Substitutions in a minibinder against a cyanobacterial GNAT acetyltransferase

This site on a GNAT family acetyltransferase from Cyanobacteriota posed a mixed chemical problem. A binder had to cover aromatic side chains on a helix and a methionine in a loop, while accommodating nearby arginines, lysines and acidic residues. The structures and binding outcomes described here were all computed, not measured.

Target sequence: MQLQVQLIRGDDSTFVNAYLVELAQKHVDDYLSLWKSRLNLYVQADKFWDWEFKLRFIASSSNREGYAIECEGETQGLMLMETQMHGSRITEGKRLVYIDGIATAPWNRQDVQRPPRYKGVGSLFLVFARTRSFELGYEGRVGLHSLPGTEKFYDNQGMLDLGQDEDYDDLVYFEYGVWRSYNKSSEGK

Starting binder, 67 residues: MSQDDDRLDMILEKAVLYIASEESGLGPIEVLLVKKSAKGNKRTWKANLKDENGNRYEATLTVERIK

A model of the two together, with the target as the first chain:
């Protein structure tokens, strides 16, 4: 599978062609050779994530999907999702696409490189995850726990902030629902 | 910190999938939704299961990294 998408070049804000593809060994090799040392150097929250292990996990699990974004011959982003066992908090009993992790290349992170080489990697992954949710019959539902420091990004992408999850290391849980029928008038407490 | 050890959740996921697999010998088991929790080096999954007779179970599985 290969989906043509667009990123924004950070130095001049022009569009550049990119490709969303299934996660493969080449992307893990890029992570190991090009990303890992910089993520450690800049003390990034995901520096201990093991994408080689994640790739193996996807290969042995029919409920797992992994994706990468390529641009100008290099890996710009990685995503892991789970498609069968996670339930919506907005619509109880309904399945959603759960995103275990989104990682962008270190040169695309503002606290590592200014300007970032490319912008829009995380947004493209969220759009794709919602598309996968529709294709799976989950009507666009997507859920995730945000790493500390990325909450504003998910809020800006229009996900609902359902608060800190005290049962999951106090990480903030975000969700895209079907109809945004988050009905606070049902009350009261 | 707690999100940097993929192996803990993977161990639990494989265990739940094994319960539902043919290799378990338990007969048809449907895995419904799972609730997961994380506290440092510890992960817990509460897996909702349904057997072929419609009986419902909640399996609680915990794994902790000991170093």
């Amino acid at each position: 599978m290969q989906l043509q998408v667009q990123l924004i070049r950070g130095d001049d804000s022009t569009f550049v062609n990119a490709y969303l593809v299934e996660l493969a060994q080449k992307h893990v090799d890029d992570y190991l050779s090009l990303w890992k040392s910089r993520l450690n150097l800049y003390v990034q929250a995901d520096k201990f994530w093991d994408w080689e292990f994640k790739l193996r996990f996807i290969a042995s699990s029919s409920n797992r999907e992994g994706y990468a974004i390529e641009c100008e011959g290099e890996t710009q982003g990685l995503m892991l999702m789970e498609t069968q066992m996670h339930g919506s908090r907005i619509t109880e009993g309904k399945r959603l696409v759960y995103i275990d992790g989104i990682a962008t290349a270190p040169w695309n992170r503002q606290d590592v490189q200014r300007p970032p080489r490319y912008k829009g990697v995380g947004s493209l992954f969220l759009v794709f995850a919602r598309t996968r949710s529709f294709e799976l019959g989950y009507e666009g539902r997507v859920g995730l726990h945000s790493l500390p420091g990325t909450e504003k990004f998910y809020d800006n992408q229009g996900m609902l902030d359902l608060g800190q999850d005290e049962d999951y290391d106090d990480l903030v849980y975000f969700e895209y629902g079907v109809w945004r029928s988050y009905n606070k008038s049902s009350e009261g407490k | 910190m707690s999100q940097d050890d993929d192996r803990l959740d993977m161990i639990l996921e494989k265990a739940v999938l094994y319960i539902a697999s043919e290799e378990s010998g338990l007969g048809p088991i449907e895995v419904l939704l799972v609730k997961k929790s994380a506290k440092g080096n510890k992960r817990t999954w509460k897996a909702n299961l349904k057997d072929e007779n419609g009986n419902r179970y909640e399996a609680t599985l915990t794994v902790e990294r000991i170093k």

The binder initially met the target through its first helix and first strand. Each step was made on the best design so far and compared with it.

Step 1. L33K+K39N sharply decreased predicted affinity and was discarded. On the binder's first strand, Leu33 had rested against target Gly87 and Gly93, while Lys39 only grazed target Asp169. The variant could not be placed reliably. A charge may have suited the glycine surface poorly, but the two substitutions were not tested apart.

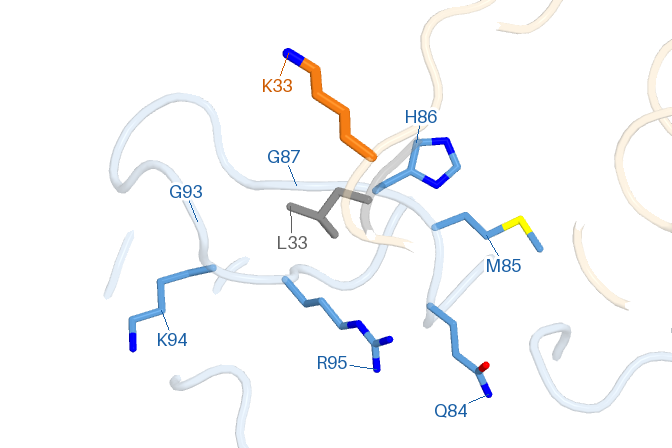
L33K near target Gly87 and Gly93, with the old side chain gray, the new one orange and target residues blue. These views use one predicted model apiece and draw its polar contacts as dashes; the text follows the consensus of the predictions, so the two can differ.

Step 2. With R7L, predicted affinity decreased, so Arg7 stayed. This residue of the binder's first helix had packed against target Phe53 and formed a salt bridge with Asp50, despite lying near Arg56. Leucine kept only the packing, suggesting that the bridge was worth more than relief from the like charge.

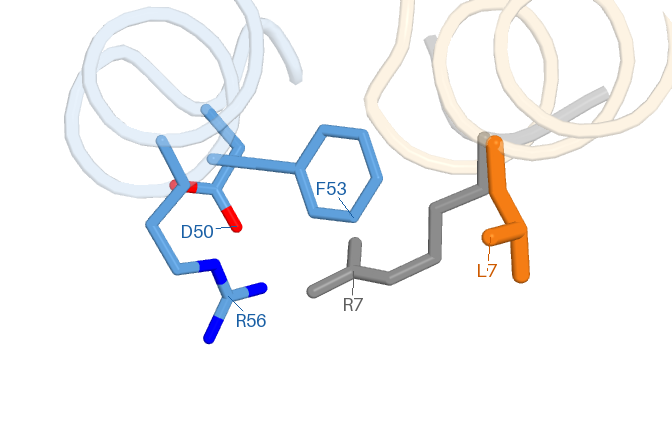
R7L with target Asp50, Phe53 and Arg56.

Step 3. M10R caused a large decrease in predicted affinity and was dropped. Met10, on the same helix, had lain against target Phe53 and Phe57. No dependable binding arrangement emerged with arginine, probably because a charged group was a poor replacement for a flexible, nonpolar side chain on those rings.

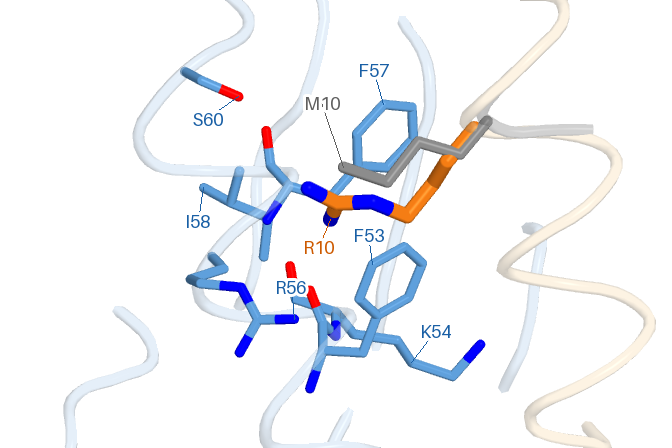
M10R overlaid on the earlier pose, with target Phe53 and Phe57.

Step 4. Q3N+E30D increased predicted affinity and was carried forward. Neither original residue had touched the target consistently. The binder shifted, with Asn3 in its N-terminal loop meeting target Phe48 and Asp30 on its first strand forming a salt bridge with target Arg95. The backbone of binder Val31 also gained a hydrogen bond to Arg95. Either substitution could have driven the gain.

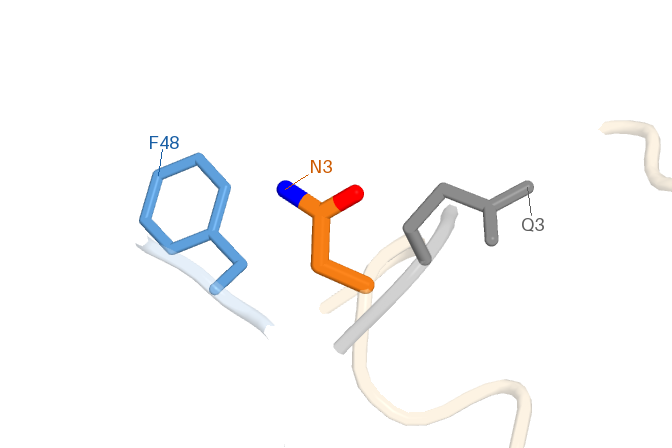
Q3N near target Phe48, with the old binder overlaid on the new pose.

Step 5. Predicted affinity decreased steeply with L32E+V34L, and both were rejected. On the binder strand, Leu32 had packed against target His86 and Arg95, but glutamate kept only the Arg95 contact and formed no salt bridge. Val34 had brushed target Asp167 and Tyr168, whereas leucine made no lasting contact. Lost nonpolar cover may have contributed, as may losing valine's preference for strands.

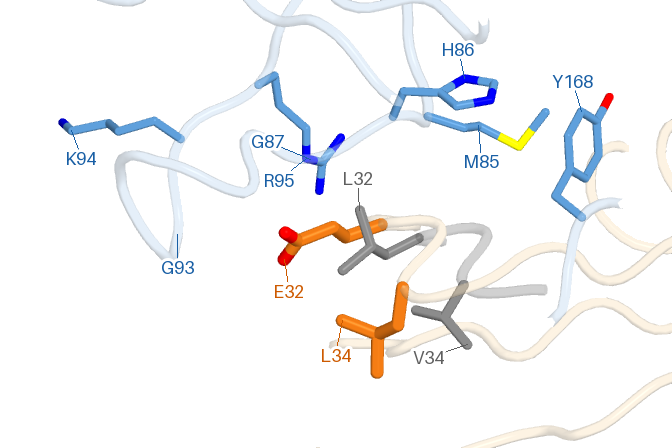
L32E+V34L with target His86, Arg95 and Tyr168.

Step 6. D30N decreased predicted affinity, so Asp30 remained. The neutral amide gave up the salt bridge and hardly reached target Arg95, and binder Leu32 lost its contact with that arginine too. Since asparagine and aspartate are similar in size, the negative charge appeared to matter in this pose.

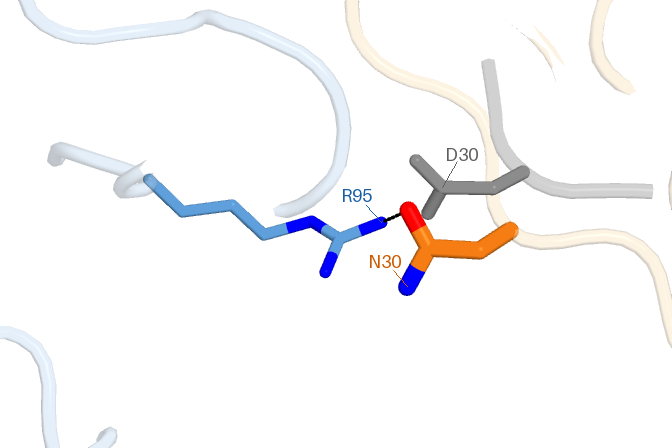
D30N beside target Arg95.

Step 7. K36T brought an increase in predicted affinity and was kept. Binder Lys36 had formed a salt bridge with target Asp100, a backbone hydrogen bond with Asp167 and a contact with Tyr168, but sat near the positive Arg64. Threonine instead hydrogen-bonded to Tyr168. The binder moved, bringing its Asp4 against target Trp49 and into a salt bridge with Lys54. A short, neutral, strand-favoring residue may have allowed a better overall fit.

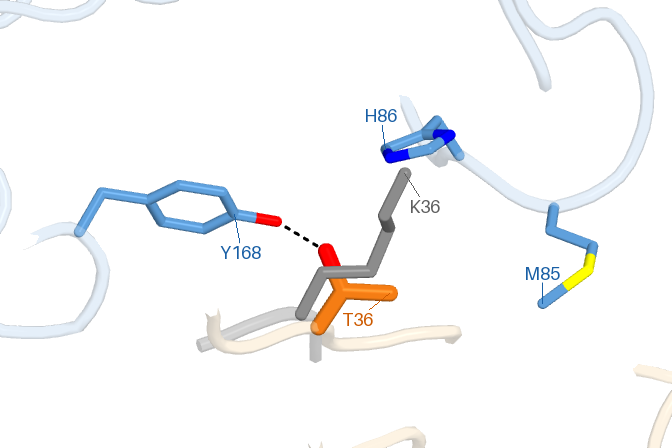
K36T with target Met85, His86 and Tyr168, the old binder overlaid on the new pose.

Step 8. A38I left predicted affinity about the same and was not adopted. Both residues, late in the binder's first strand, made a backbone hydrogen bond with target Asp167 and packed against Tyr168. Extra bulk apparently added little where the backbone supplied the bond. Binder Thr36 lost its hydrogen bond to Tyr168, so that bond did not seem indispensable.

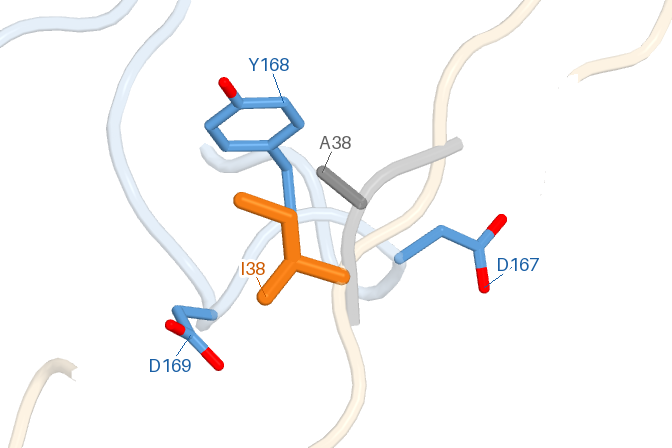
A38I with target Asp167, Tyr168 and Asp169.

Step 9. D4K+S37I was set aside after predicted affinity decreased. Reversing the charge in the binder's N-terminal loop removed the contact with target Trp49 and the salt bridge with Lys54, which would tend to repel a lysine. On the strand, isoleucine still touched target Asp167 but lacked serine's hydrogen bond to its backbone. Either loss could have been responsible.

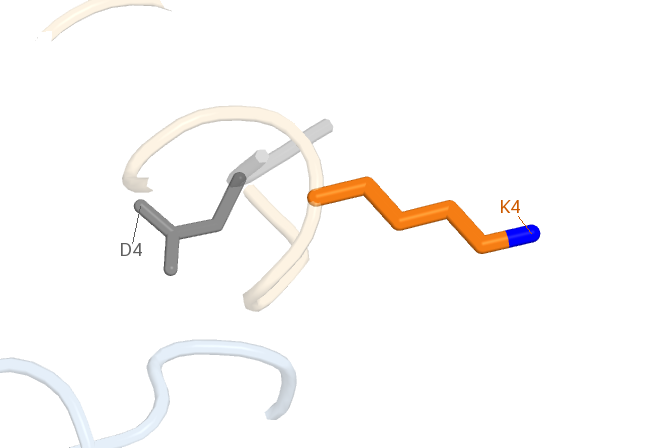
D4K, with the old binder overlaid on the new pose and no target residue close enough to draw.

Step 10. A large decrease in predicted affinity followed E13L+K35M, which was discarded. Glu13 on the binder helix had hydrogen-bonded to target Asn63, formed a salt bridge with Arg64 and touched Met85. Binder Lys35 had paired with target Asp167. Neither nonpolar replacement could supply such polar bonds, which may explain why the variant had no reliable placement.

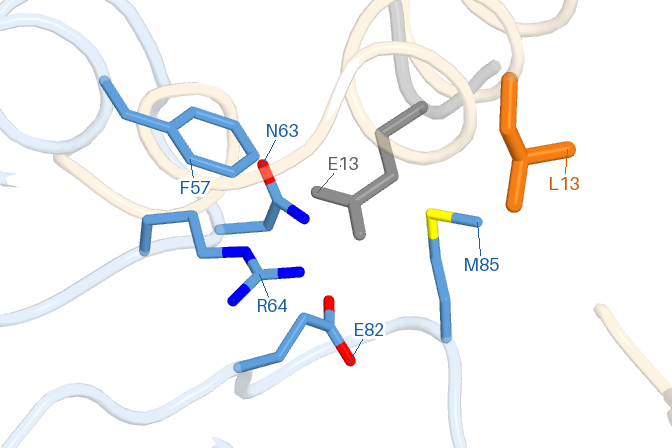
E13L overlaid on the earlier pose, with target Asn63, Arg64 and Met85.

Step 11. E13D decreased predicted affinity and was not retained. Aspartate preserved the interactions with target Asn63, Arg64 and Met85 and avoided the like charge of Glu82, so the local contacts did not explain the result. Farther away, binder Asp4 lost target Trp49 and Lys54. The shorter side chain, also less favorable in helices, may have altered how the helix sat.

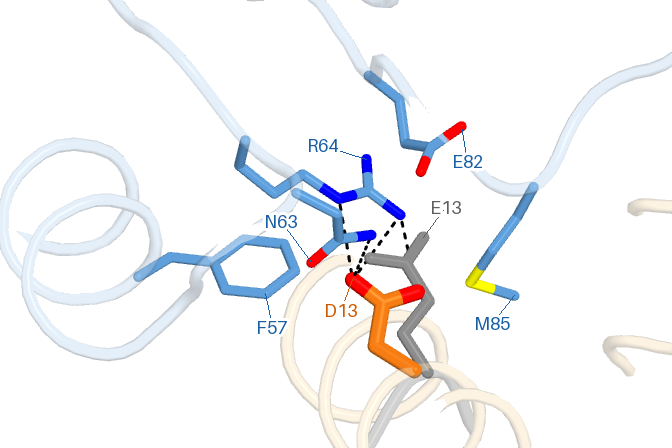
E13D with target Asn63, Arg64, Glu82 and Met85.

Step 12. Predicted affinity was essentially unchanged by E13T+V34I, and neither was kept. Binder Thr13 lost the bond to target Asn63, exchanged the Arg64 salt bridge for a hydrogen bond and packed against Phe57 and Met85. Binder Val34 had only skimmed Met85, while isoleucine packed against it, His86 and Arg95. Added packing may have offset weaker polar bonding.

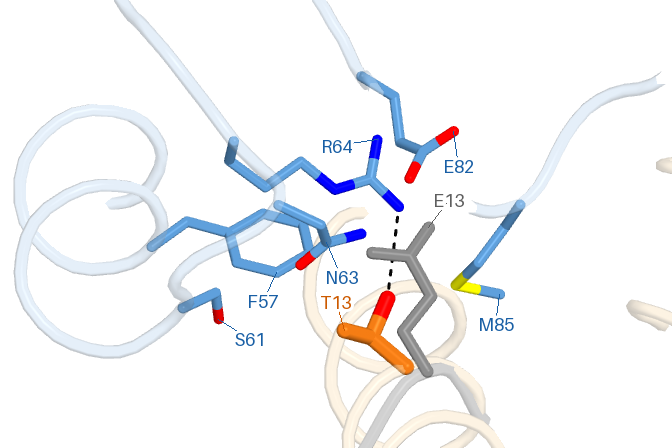
E13T with target Phe57, Asn63, Arg64 and Met85.

Step 13. With V16I+W45Y, predicted affinity increased, and the pair joined the best design so far. Position 16 on the binder's first helix and position 45 on its second strand touched target Met85 both before and after. Binder Val34 now packed there too, and Lys14 packed against target Ser60. A slightly larger aliphatic residue and a smaller ring may have fitted the methionine better, though their effects were not separated.

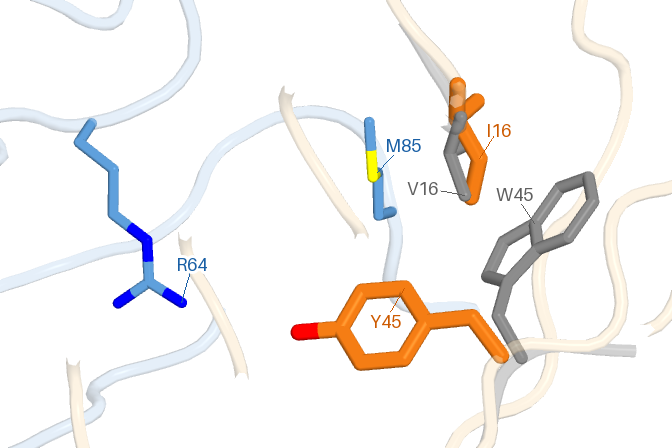
V16I+W45Y with target Arg64 and Met85.

Step 14. E13Q+L17I decreased predicted affinity and was dropped. On the binder helix, glutamine kept the hydrogen bond to target Asn63 and met Phe57, but lost Arg64 and Met85. Ile17 left Met85, which leucine had covered, and only grazed Asn63. Reduced packing around the methionine was a plausible cause, alongside the missing salt bridge.

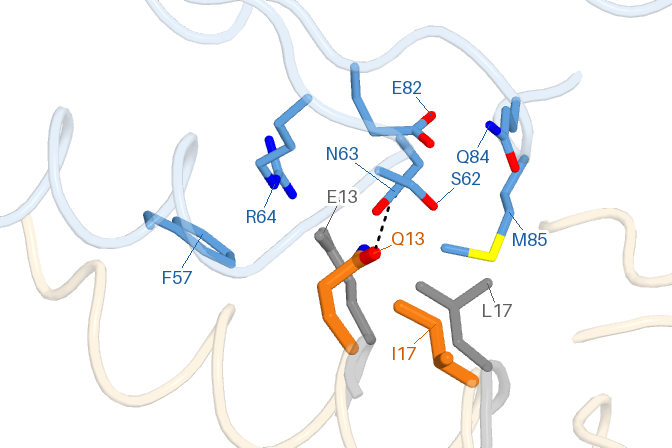
E13Q+L17I with target Phe57, Asn63, Arg64 and Met85.

Step 15. M1A+L17F made no appreciable difference to predicted affinity and was not carried forward. The binder's first residue was marginal to the interface in either form. Phe17 kept the packing against target Met85 and added Asn63, suggesting that an aromatic ring could serve here without clear benefit.

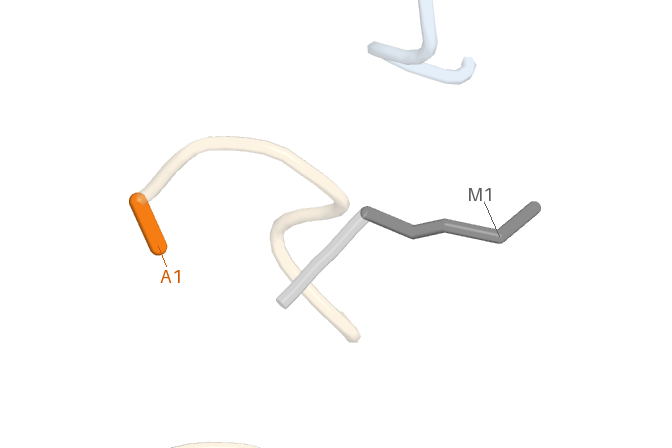
M1A, with the old binder overlaid on the new pose and no target residue close enough to draw.

Step 16. For D6L+T36A, predicted affinity decreased greatly, and both were rejected. Leu6 on the binder helix still packed against target Phe53, Lys54 and Phe57, but lacked aspartate's salt bridge with Lys54. Binder Ala36 could not make threonine's hydrogen bond to target Tyr168 and scarcely touched it. Since that bond had vanished without penalty in step 8, the lost charge or alanine's weaker strand preference may have mattered more.

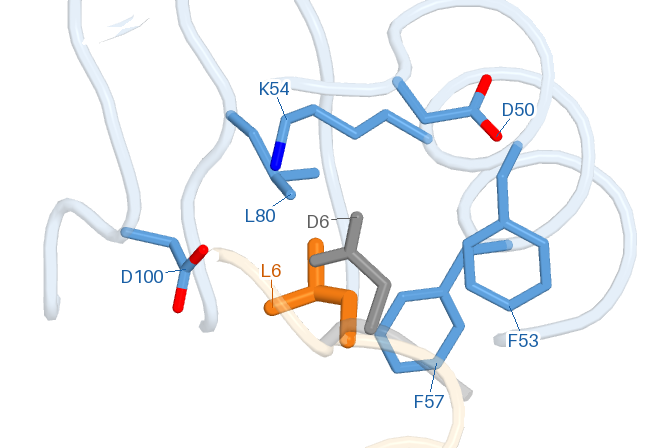
D6L with target Phe53, Lys54, Phe57 and Asp100.

The best design overall came from step 13 and carried Q3N+V16I+E30D+K36T+W45Y. Its predicted affinity was far higher than that of the start, and its interface was modelled with confidence.

Final binder: MSNDDDRLDMILEKAILYIASEESGLGPIDVLLVKTSAKGNKRTYKANLKDENGNRYEATLTVERIK

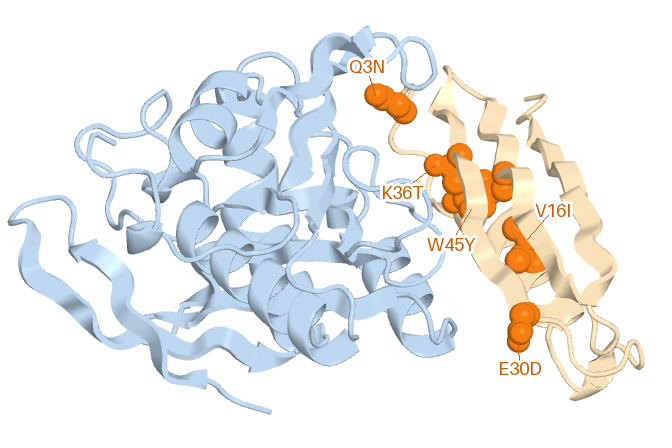
The final complex, with the target pale blue, the binder pale orange and side chains differing from the start as orange spheres.

The predictions favored nonpolar cover for two parts of the target: binder Met10 against Phe53 and Phe57, and binder Ile16, Leu17, Val34 and Tyr45 around Met85. They favored acidic residues at binder positions 4 and 6 facing target Lys54, and arginine at position 7. Glutamate suited position 13, facing target Asn63 and Arg64, although threonine was tolerated together with Ile34. Aspartate was preferred to asparagine at position 30, though its bridge to target Arg95 did not persist in the final model. Short, neutral threonine suited position 36, and the backbone of binder residues 38 and 40 hydrogen-bonded to target Asp167 and Asp169.

The predictions argued against arginine at position 10, leucine at 7 and aspartate at 13. On the evidence of paired substitutions only, they also disfavored charges at binder positions 32 and 33 and nonpolar replacements for residues that formed salt bridges.